Q: The target is a cyclin-like domain-containing protein from Bilateria, possibly a single domain of it: MAGAQEKWYFTKDQLQNSPSRKCGLDADKELAYRQQAANLIQDMGQRLQVSQLCINTAIVYMHRFYAFHSFTQFHRNAIAAAALFLAAKVEEQPRKLEYVIKVAHVCLHRGEGVNALTSEQYQEQI

The starting design is an 81-residue minibinder: SDELIDRFFDALEGDSESFSDFLDEVFSSPEGIEEFAKAKEELEEKPPSYSDLSGFSDDDKKRFARGIMDLILTLFLKQAQ

In silico complex, binder last:
């Protein structure tokens, strides 16, 4: 992923002092969460039909956010969706808030259908 | 305050220009930034005003809105950008 190579990816050594490490998340899990969030942004962005530039901007937003915050306090799925929504506004490709949330559901529950989720099931994903 | 939260949700539903205008107003002064941060903390006590998100609870809307507010404050306030 082009966005994952823009000076934002981290080695395990660079993750030793991150906010997530200070909250008890090990470096391997933090790296995995960063990759999972980036993959989710890519998937949502393609479904929303925004440009790859917009997707890359959202991925950068996500990585920068977690340079200041812990994954244990801000769930990666919620931030991924928020970052894509914000990037779409900034890149002049806005999408309706409702549509972004619906697409996030689709990406997280492939094969289940968005209308099958209850509010409680959605809250557990976010 | 309730007015700022309502204006924020209106900006979220608006186009890029109206969203940018809202953020410019908020970030034009330390007082605006403080009010926005306070509104974020108050969001837990007040449901979002927008009703167009059919099929989602007020708690879901709050979580998404709060995430956007946290992201805005982190990215636009820290000046590391």
């Amino acid at each position: 992923m082009a966005g994952a190579q823009e000076k934002w990816y981290f080695t395990k050594d660079q993750l030793q002092n991150s906010p997530s490490r200070k909250c008890g998340l090990d470096a391997d899990k933090e790296l995995a969460y960063r990759q999972q969030a980036a993959n989710l942004i890519q998937d949502m962005g393609q479904r929303l039909q925004v440009s790859q530039l917009c997707i890359n901007t959202a991925i950068v937003y996500m990585h920068r956010f977690y340079a200041f915050h812990s994954f244990t306090q801000f769930h990666r799925n919620a931030i991924a969706a928020a970052a894509l929504f914000l990037a779409a506004k900034v890149e002049e490709q806005p999408r309706k808030l409702e549509y972004v949330i619906k697409v996030a559901h689709v990406c997280l529950h492939r094969g289940e259908g968005v209308n099958a989720l209850t509010s409680e099931q959605y809250q557990e994903q976010i | 305050s309730d007015e700022l939260i309502d204006r924020f949700f209106d900006a979220l539903e608006g186009d890029s220009e109206s969203f940018s205008d809202f953020l410019d107003e908020v970030f034009s002064s330390p007082e605006g930034i403080e009010e926005f941060a306070k509104a974020k903390e108050e969001l837990e006590e007040k449901p979002p005003s927008y009703s167009d998100l059919s099929g989602f609870s007020d708690d879901d809307k709050k979580r998404f809105a709060r995430g956007i507010m946290d992201l805005i404050l982190t990215l636009f306030l820290k000046q590391a950008q």

How does it sit?

A: Its fourth helix lies against target helices, with binder F64, I68 and L71 on a hydrophobic patch that includes target F65, A82, F85 and L86. Binder L12, G14 and S16 hydrogen-bond to target K89, and the loop carrying Y50, L53 and F56 rests near target L97 and I101. All structures and binding outcomes here are computed, not measured.

Q: Binder D70, in the fourth helix, lies against target F65 and F74. What does D to M at position 70 do?

A: It is predicted to diminish binding. Methionine keeps both neighbours and adds target H69, but binder L53 and F56 lose contact with target E98 and K102, respectively. Those distant losses may outweigh the local gain.

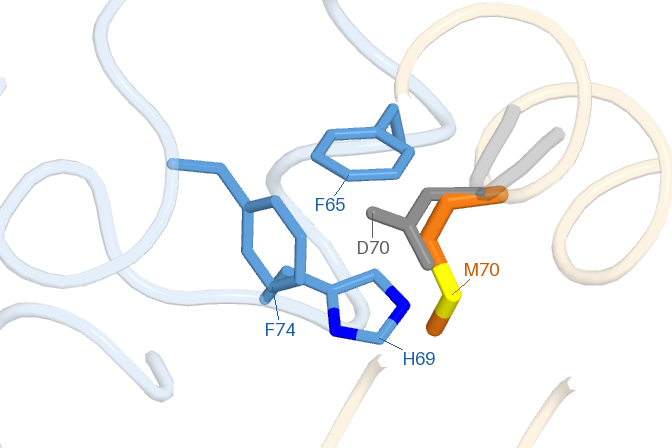
D to M at position 70 beside target F65, H69 and F74, with the old side chain gray, the new one orange and target residues blue. Each close-up shows one of several predicted models, with close polar atoms joined by dashes; the text counts only contacts that most of the models share.

Q: Next door, L71 nestles among target F65, A82, A83 and L86. What about L to I at position 71?

A: The change is predicted to be neutral. Isoleucine meets the same residues, suggesting that either hydrophobic shape fits. The binder settles differently, gaining a salt bridge from its K61 to target E98 while its L53 leaves target L97 and E98.

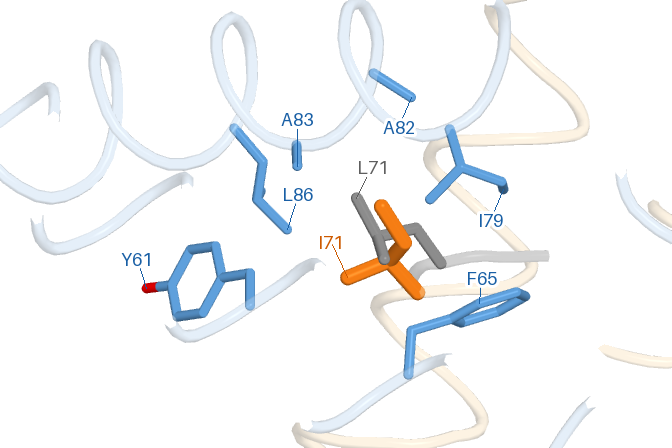
L to I at position 71, with target F65, A82, A83 and L86.

Q: Binder S57, in a loop, only grazes target S119 and Q123. And S to D at position 57?

A: Predicted affinity holds about level. Aspartate makes no lasting contact, and the serine probably had little to lose.

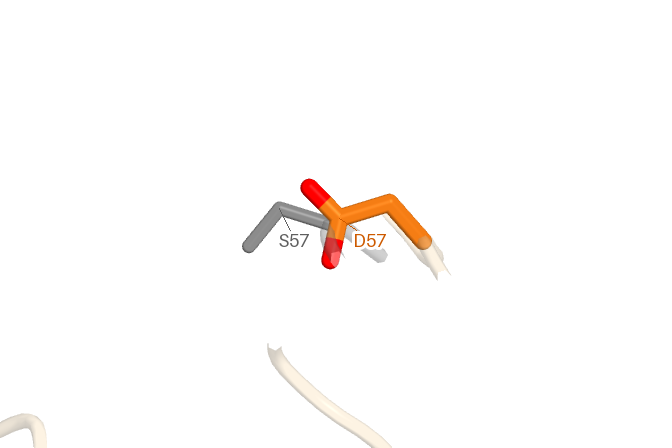
S to D at position 57, with the old binder overlaid on the new pose and no target residue near enough to draw.

Q: Back at L71, between target F65, A82, A83 and L86, how does L to Q at position 71 fare?

A: It is predicted to destabilize the complex severely. Glutamine loses target A82 and likely buries a polar amide without good hydrogen-bond partners, a cost that leucine and isoleucine avoid.

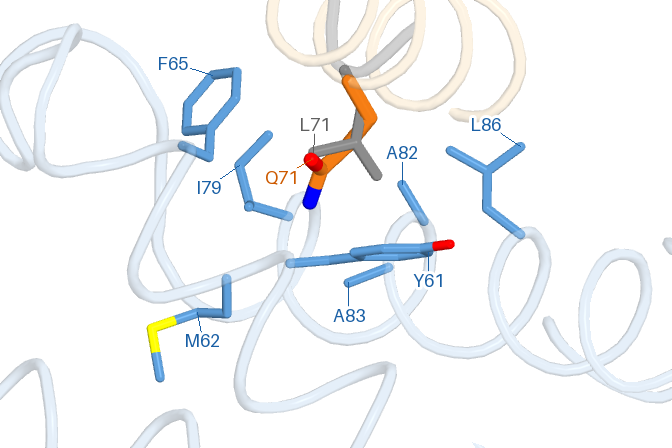
L to Q at position 71, with target F65, A82, A83 and L86.

Q: Binder I68, a helical turn away, touches target A82 and F85. What follows from I to V at position 68?

A: Predicted affinity increases, making this the best design so far. Valine keeps only target A82, but the binder repositions: its L12 reaches target L97 and its Y50 reaches target I101 and A104, while its L53 leaves target L97 and E98. A smaller side chain may let the surrounding parts seat better.

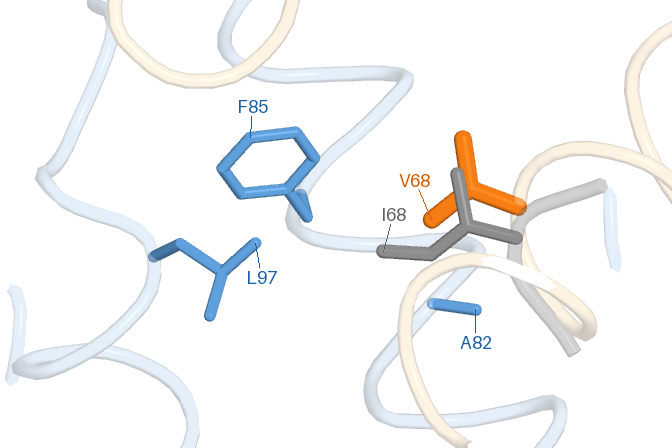
I to V at position 68, with target A82, F85 and L97.

Q: With V68 carried forward, what about K to I at position 78, where the fourth helix rests on target F68?

A: This is predicted to be neutral. Isoleucine also meets target F68, so the ring probably just needs some hydrocarbon, which lysine's long stem supplies too.

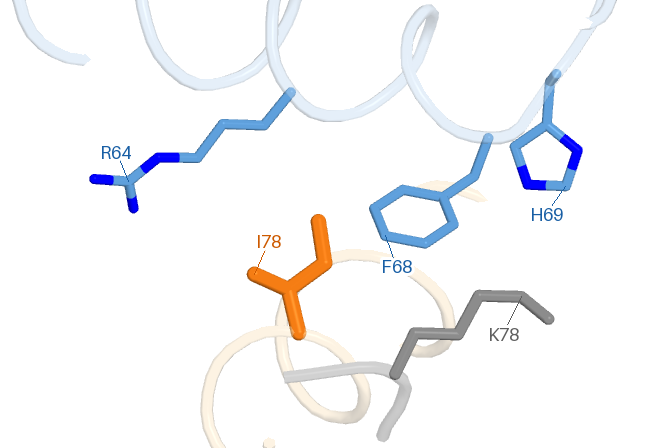
K to I at position 78, with target R64, F68 and H69.

Q: Binder D70 still touches target F65 and F74. What does D to M at position 70 do alongside V68?

A: Here it is predicted to be strongly deleterious. Methionine keeps those partners, but binder S16 loses target E92, and binder Y50 loses target A104 and a backbone hydrogen bond to target H109. In both settings, methionine seems to disturb the fit elsewhere.

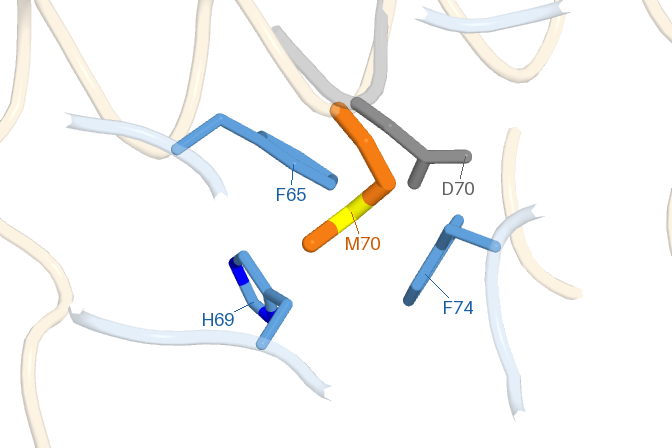
D to M at position 70 in the V68 design, with target F65, H69 and F74.

Q: Binder Y50 now lies along target I101, A104, H105 and L108, with backbone hydrogen bonds to H105 and H109. How about Y to L at position 50?

A: Predicted affinity decreases. Leucine finds no stable partner, the binder moves, and its L53 and F56 lose contacts too. The broad tyrosine ring probably anchors this loop in a way leucine cannot.

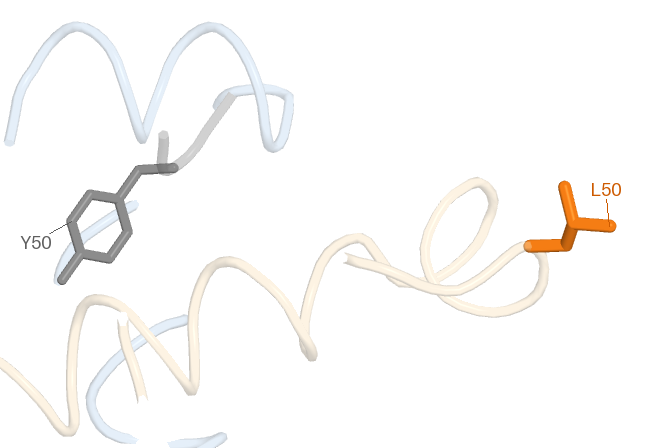
Y to L at position 50, with the old binder overlaid on the new pose and no target residue near enough to draw.

Q: Binder D15, in the loop between the first two helices, just brushes target K89. What about D to L at position 15?

A: The change is predicted to diminish binding sharply. Leucine sits clear of the target, the binder shifts, and its G14 and S16 lose their hydrogen bonds to target K89. A hydrophobic residue may disfavor the loop shape those bonds need.

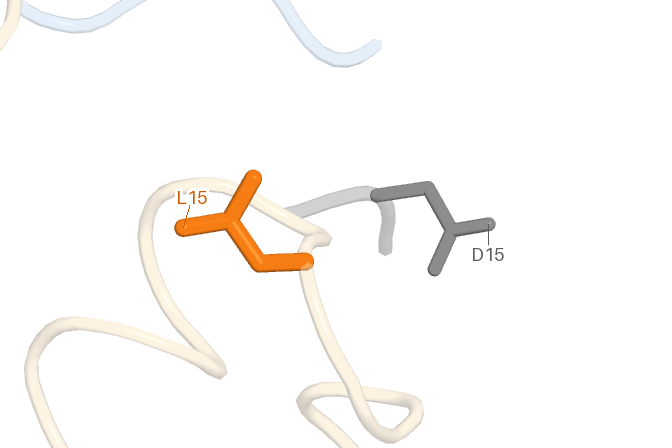
D to L at position 15, with the old binder overlaid on the new pose and no target residue near enough to draw.

Q: Binder E13, in the first helix, lightly contacts target K89 and L97. And E to L at position 13?

A: A large drop in affinity is predicted. Leucine only skims target L97, and binder Y50 loses target I101, A104 and its hydrogen bond to H105. Removing a negative charge near target lysines may matter, though the local contacts do not explain the distant losses.

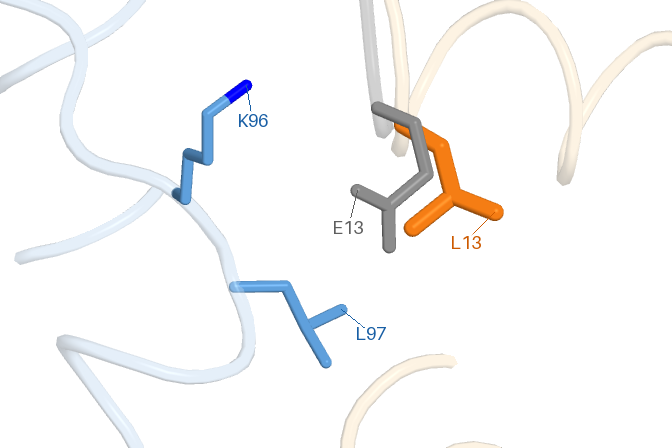
E to L at position 13, with target K96 and L97.

Q: Binder L53, in the loop with Y50, leans on target H105. What comes of L to S at position 53?

A: It is predicted to leave binding much as it is. Serine gives up that contact, which suggests the leucine contributes little in this arrangement.

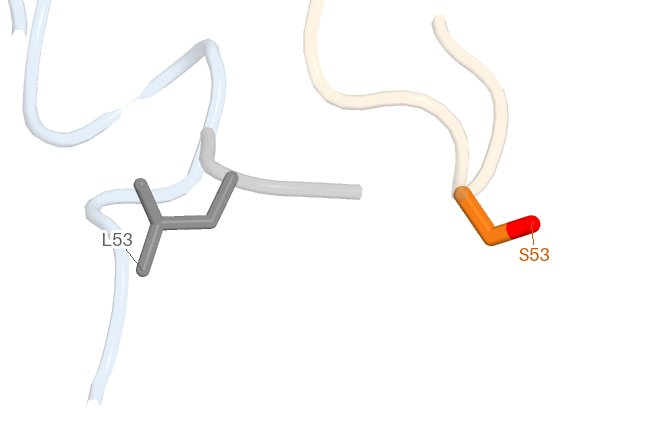
L to S at position 53, with the old binder overlaid on the new pose and no target residue near enough to draw.

Q: Binder F64, in the fourth helix, sits among target A81, A82, F85, L97, V100 and I101. How does F to V at position 64 fare?

A: It is predicted to destabilize the complex. Valine misses target F85 and V100, and binder L12 and Y50 lose contacts, despite a new hydrogen bond from binder D60 to target H105. The pocket probably needs a bulkier occupant.

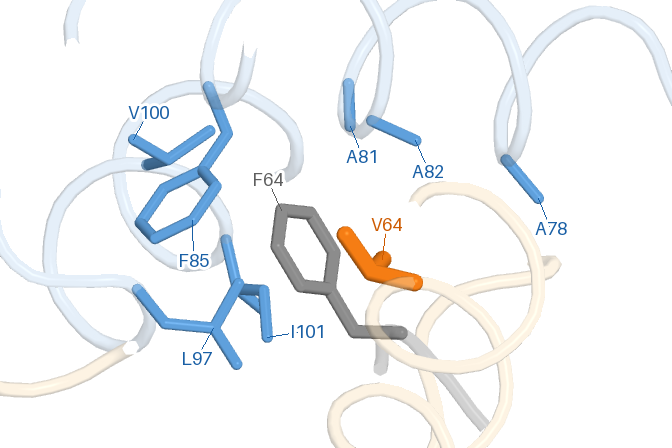
F to V at position 64, with target A81, A82, F85, L97, V100 and I101.

Q: Binder E44 is in a loop and makes no lasting contact with the target. What about E to P at position 44?

A: The change is predicted to be beneficial, and this variant becomes the best design so far. Proline stays off the target too, so contacts do not explain the gain. Its ring restricts the backbone and might steady the stretch leading to binder Y50.

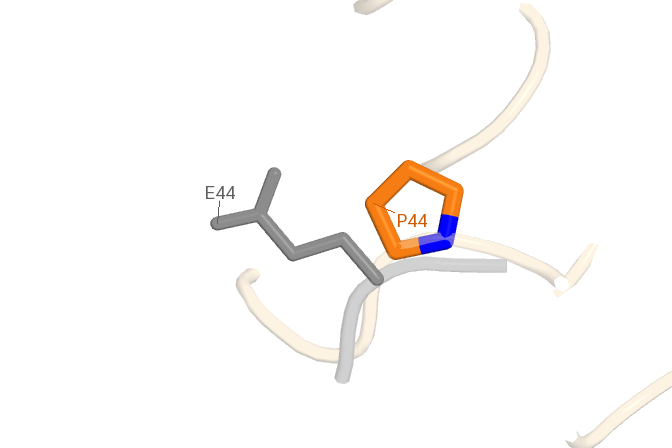
E to P at position 44, with no target residue near enough to draw.

Q: With V68 and P44 in place, D15 still grazes target K89. What does D to S at position 15 do?

A: Predicted affinity is essentially unchanged. Serine keeps the same light contact. Given the leucine result, this loop seems to need a small polar residue more than a negative charge.

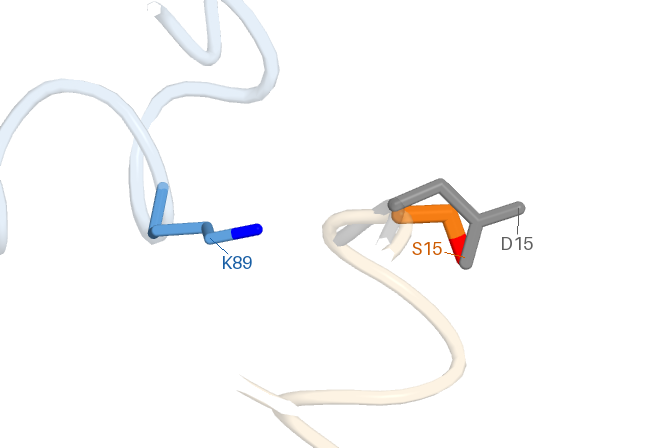
D to S at position 15, with target K89.

Q: Binder S16, in the second helix, hydrogen-bonds to the backbone of target K89 and touches target E92. And S to Y at position 16?

A: That is predicted to be deleterious. Tyrosine meets target V90 and E92, but the hydrogen bond disappears and binder L12 leaves target L97. Its hydroxyl probably sits too far out to replace serine's.

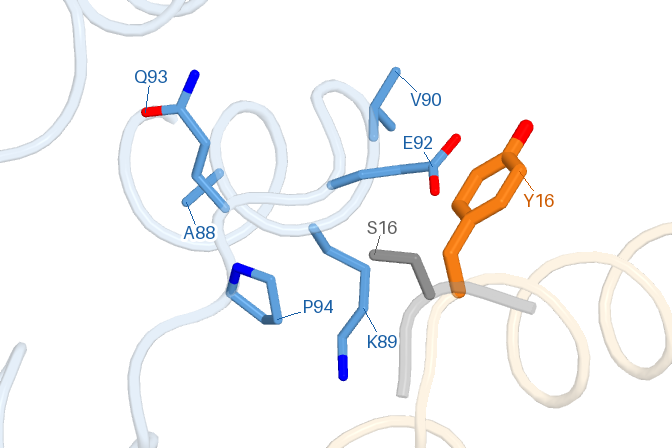
S to Y at position 16, with target K89, V90 and E92.

Q: Binder L12, in the first helix, contacts target F85 and L97 and makes a backbone hydrogen bond to target K89. What about L to M at position 12?

A: The change is predicted to be neutral. Methionine preserves all of these, and binder V68 picks up target F85. A flexible hydrophobic residue of similar size apparently serves equally well.

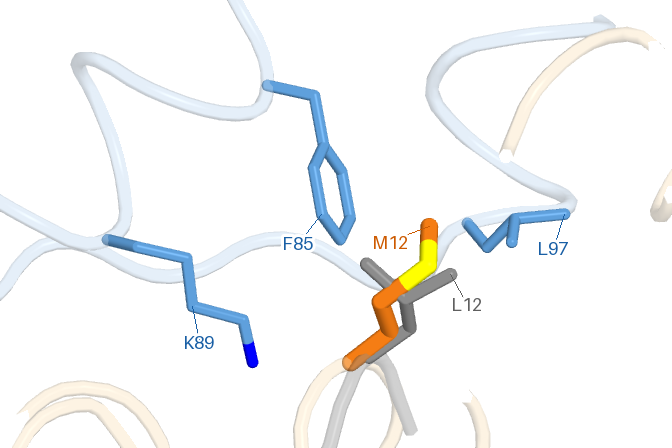
L to M at position 12, with target F85, K89 and L97.

Q: Which design is best overall?

A: The one combining I to V at position 68 with E to P at position 44. It is predicted to bind far better than the start, with a confidently modelled interface: SDELIDRFFDALEGDSESFSDFLDEVFSSPEGIEEFAKAKEELPEKPPSYSDLSGFSDDDKKRFARGVMDLILTLFLKQAQ

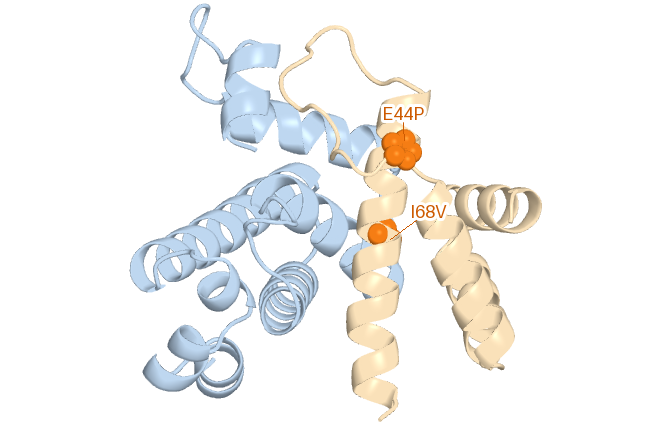
The whole final complex, with the target pale blue, the binder pale orange and the changed side chains, P44 and V68, as orange spheres.

Q: What does this target want from a binder?

A: The predictions favor a hydrophobic core on the binder's fourth helix: bulky phenylalanine at 64 between target F85 and I101, compact valine at 68 over target A82, and leucine or isoleucine at 71 against target F65 and A83.

On one flank, they favor tyrosine at binder position 50 along target I101 to L108, with proline earlier at 44. On the other, they favor preserving the hydrogen bonds to target K89, with leucine or methionine at binder position 12, aspartate or serine at 15, and serine at 16. Positions 53, 57 and 78 tolerate the changes tried.

They argue against glutamine at 71, smaller side chains at 50 or 64, and tyrosine at 16. They also disfavor replacing binder E13, D15 or D70 with the hydrophobic residues tried, even with a hydrophobic target surface close by.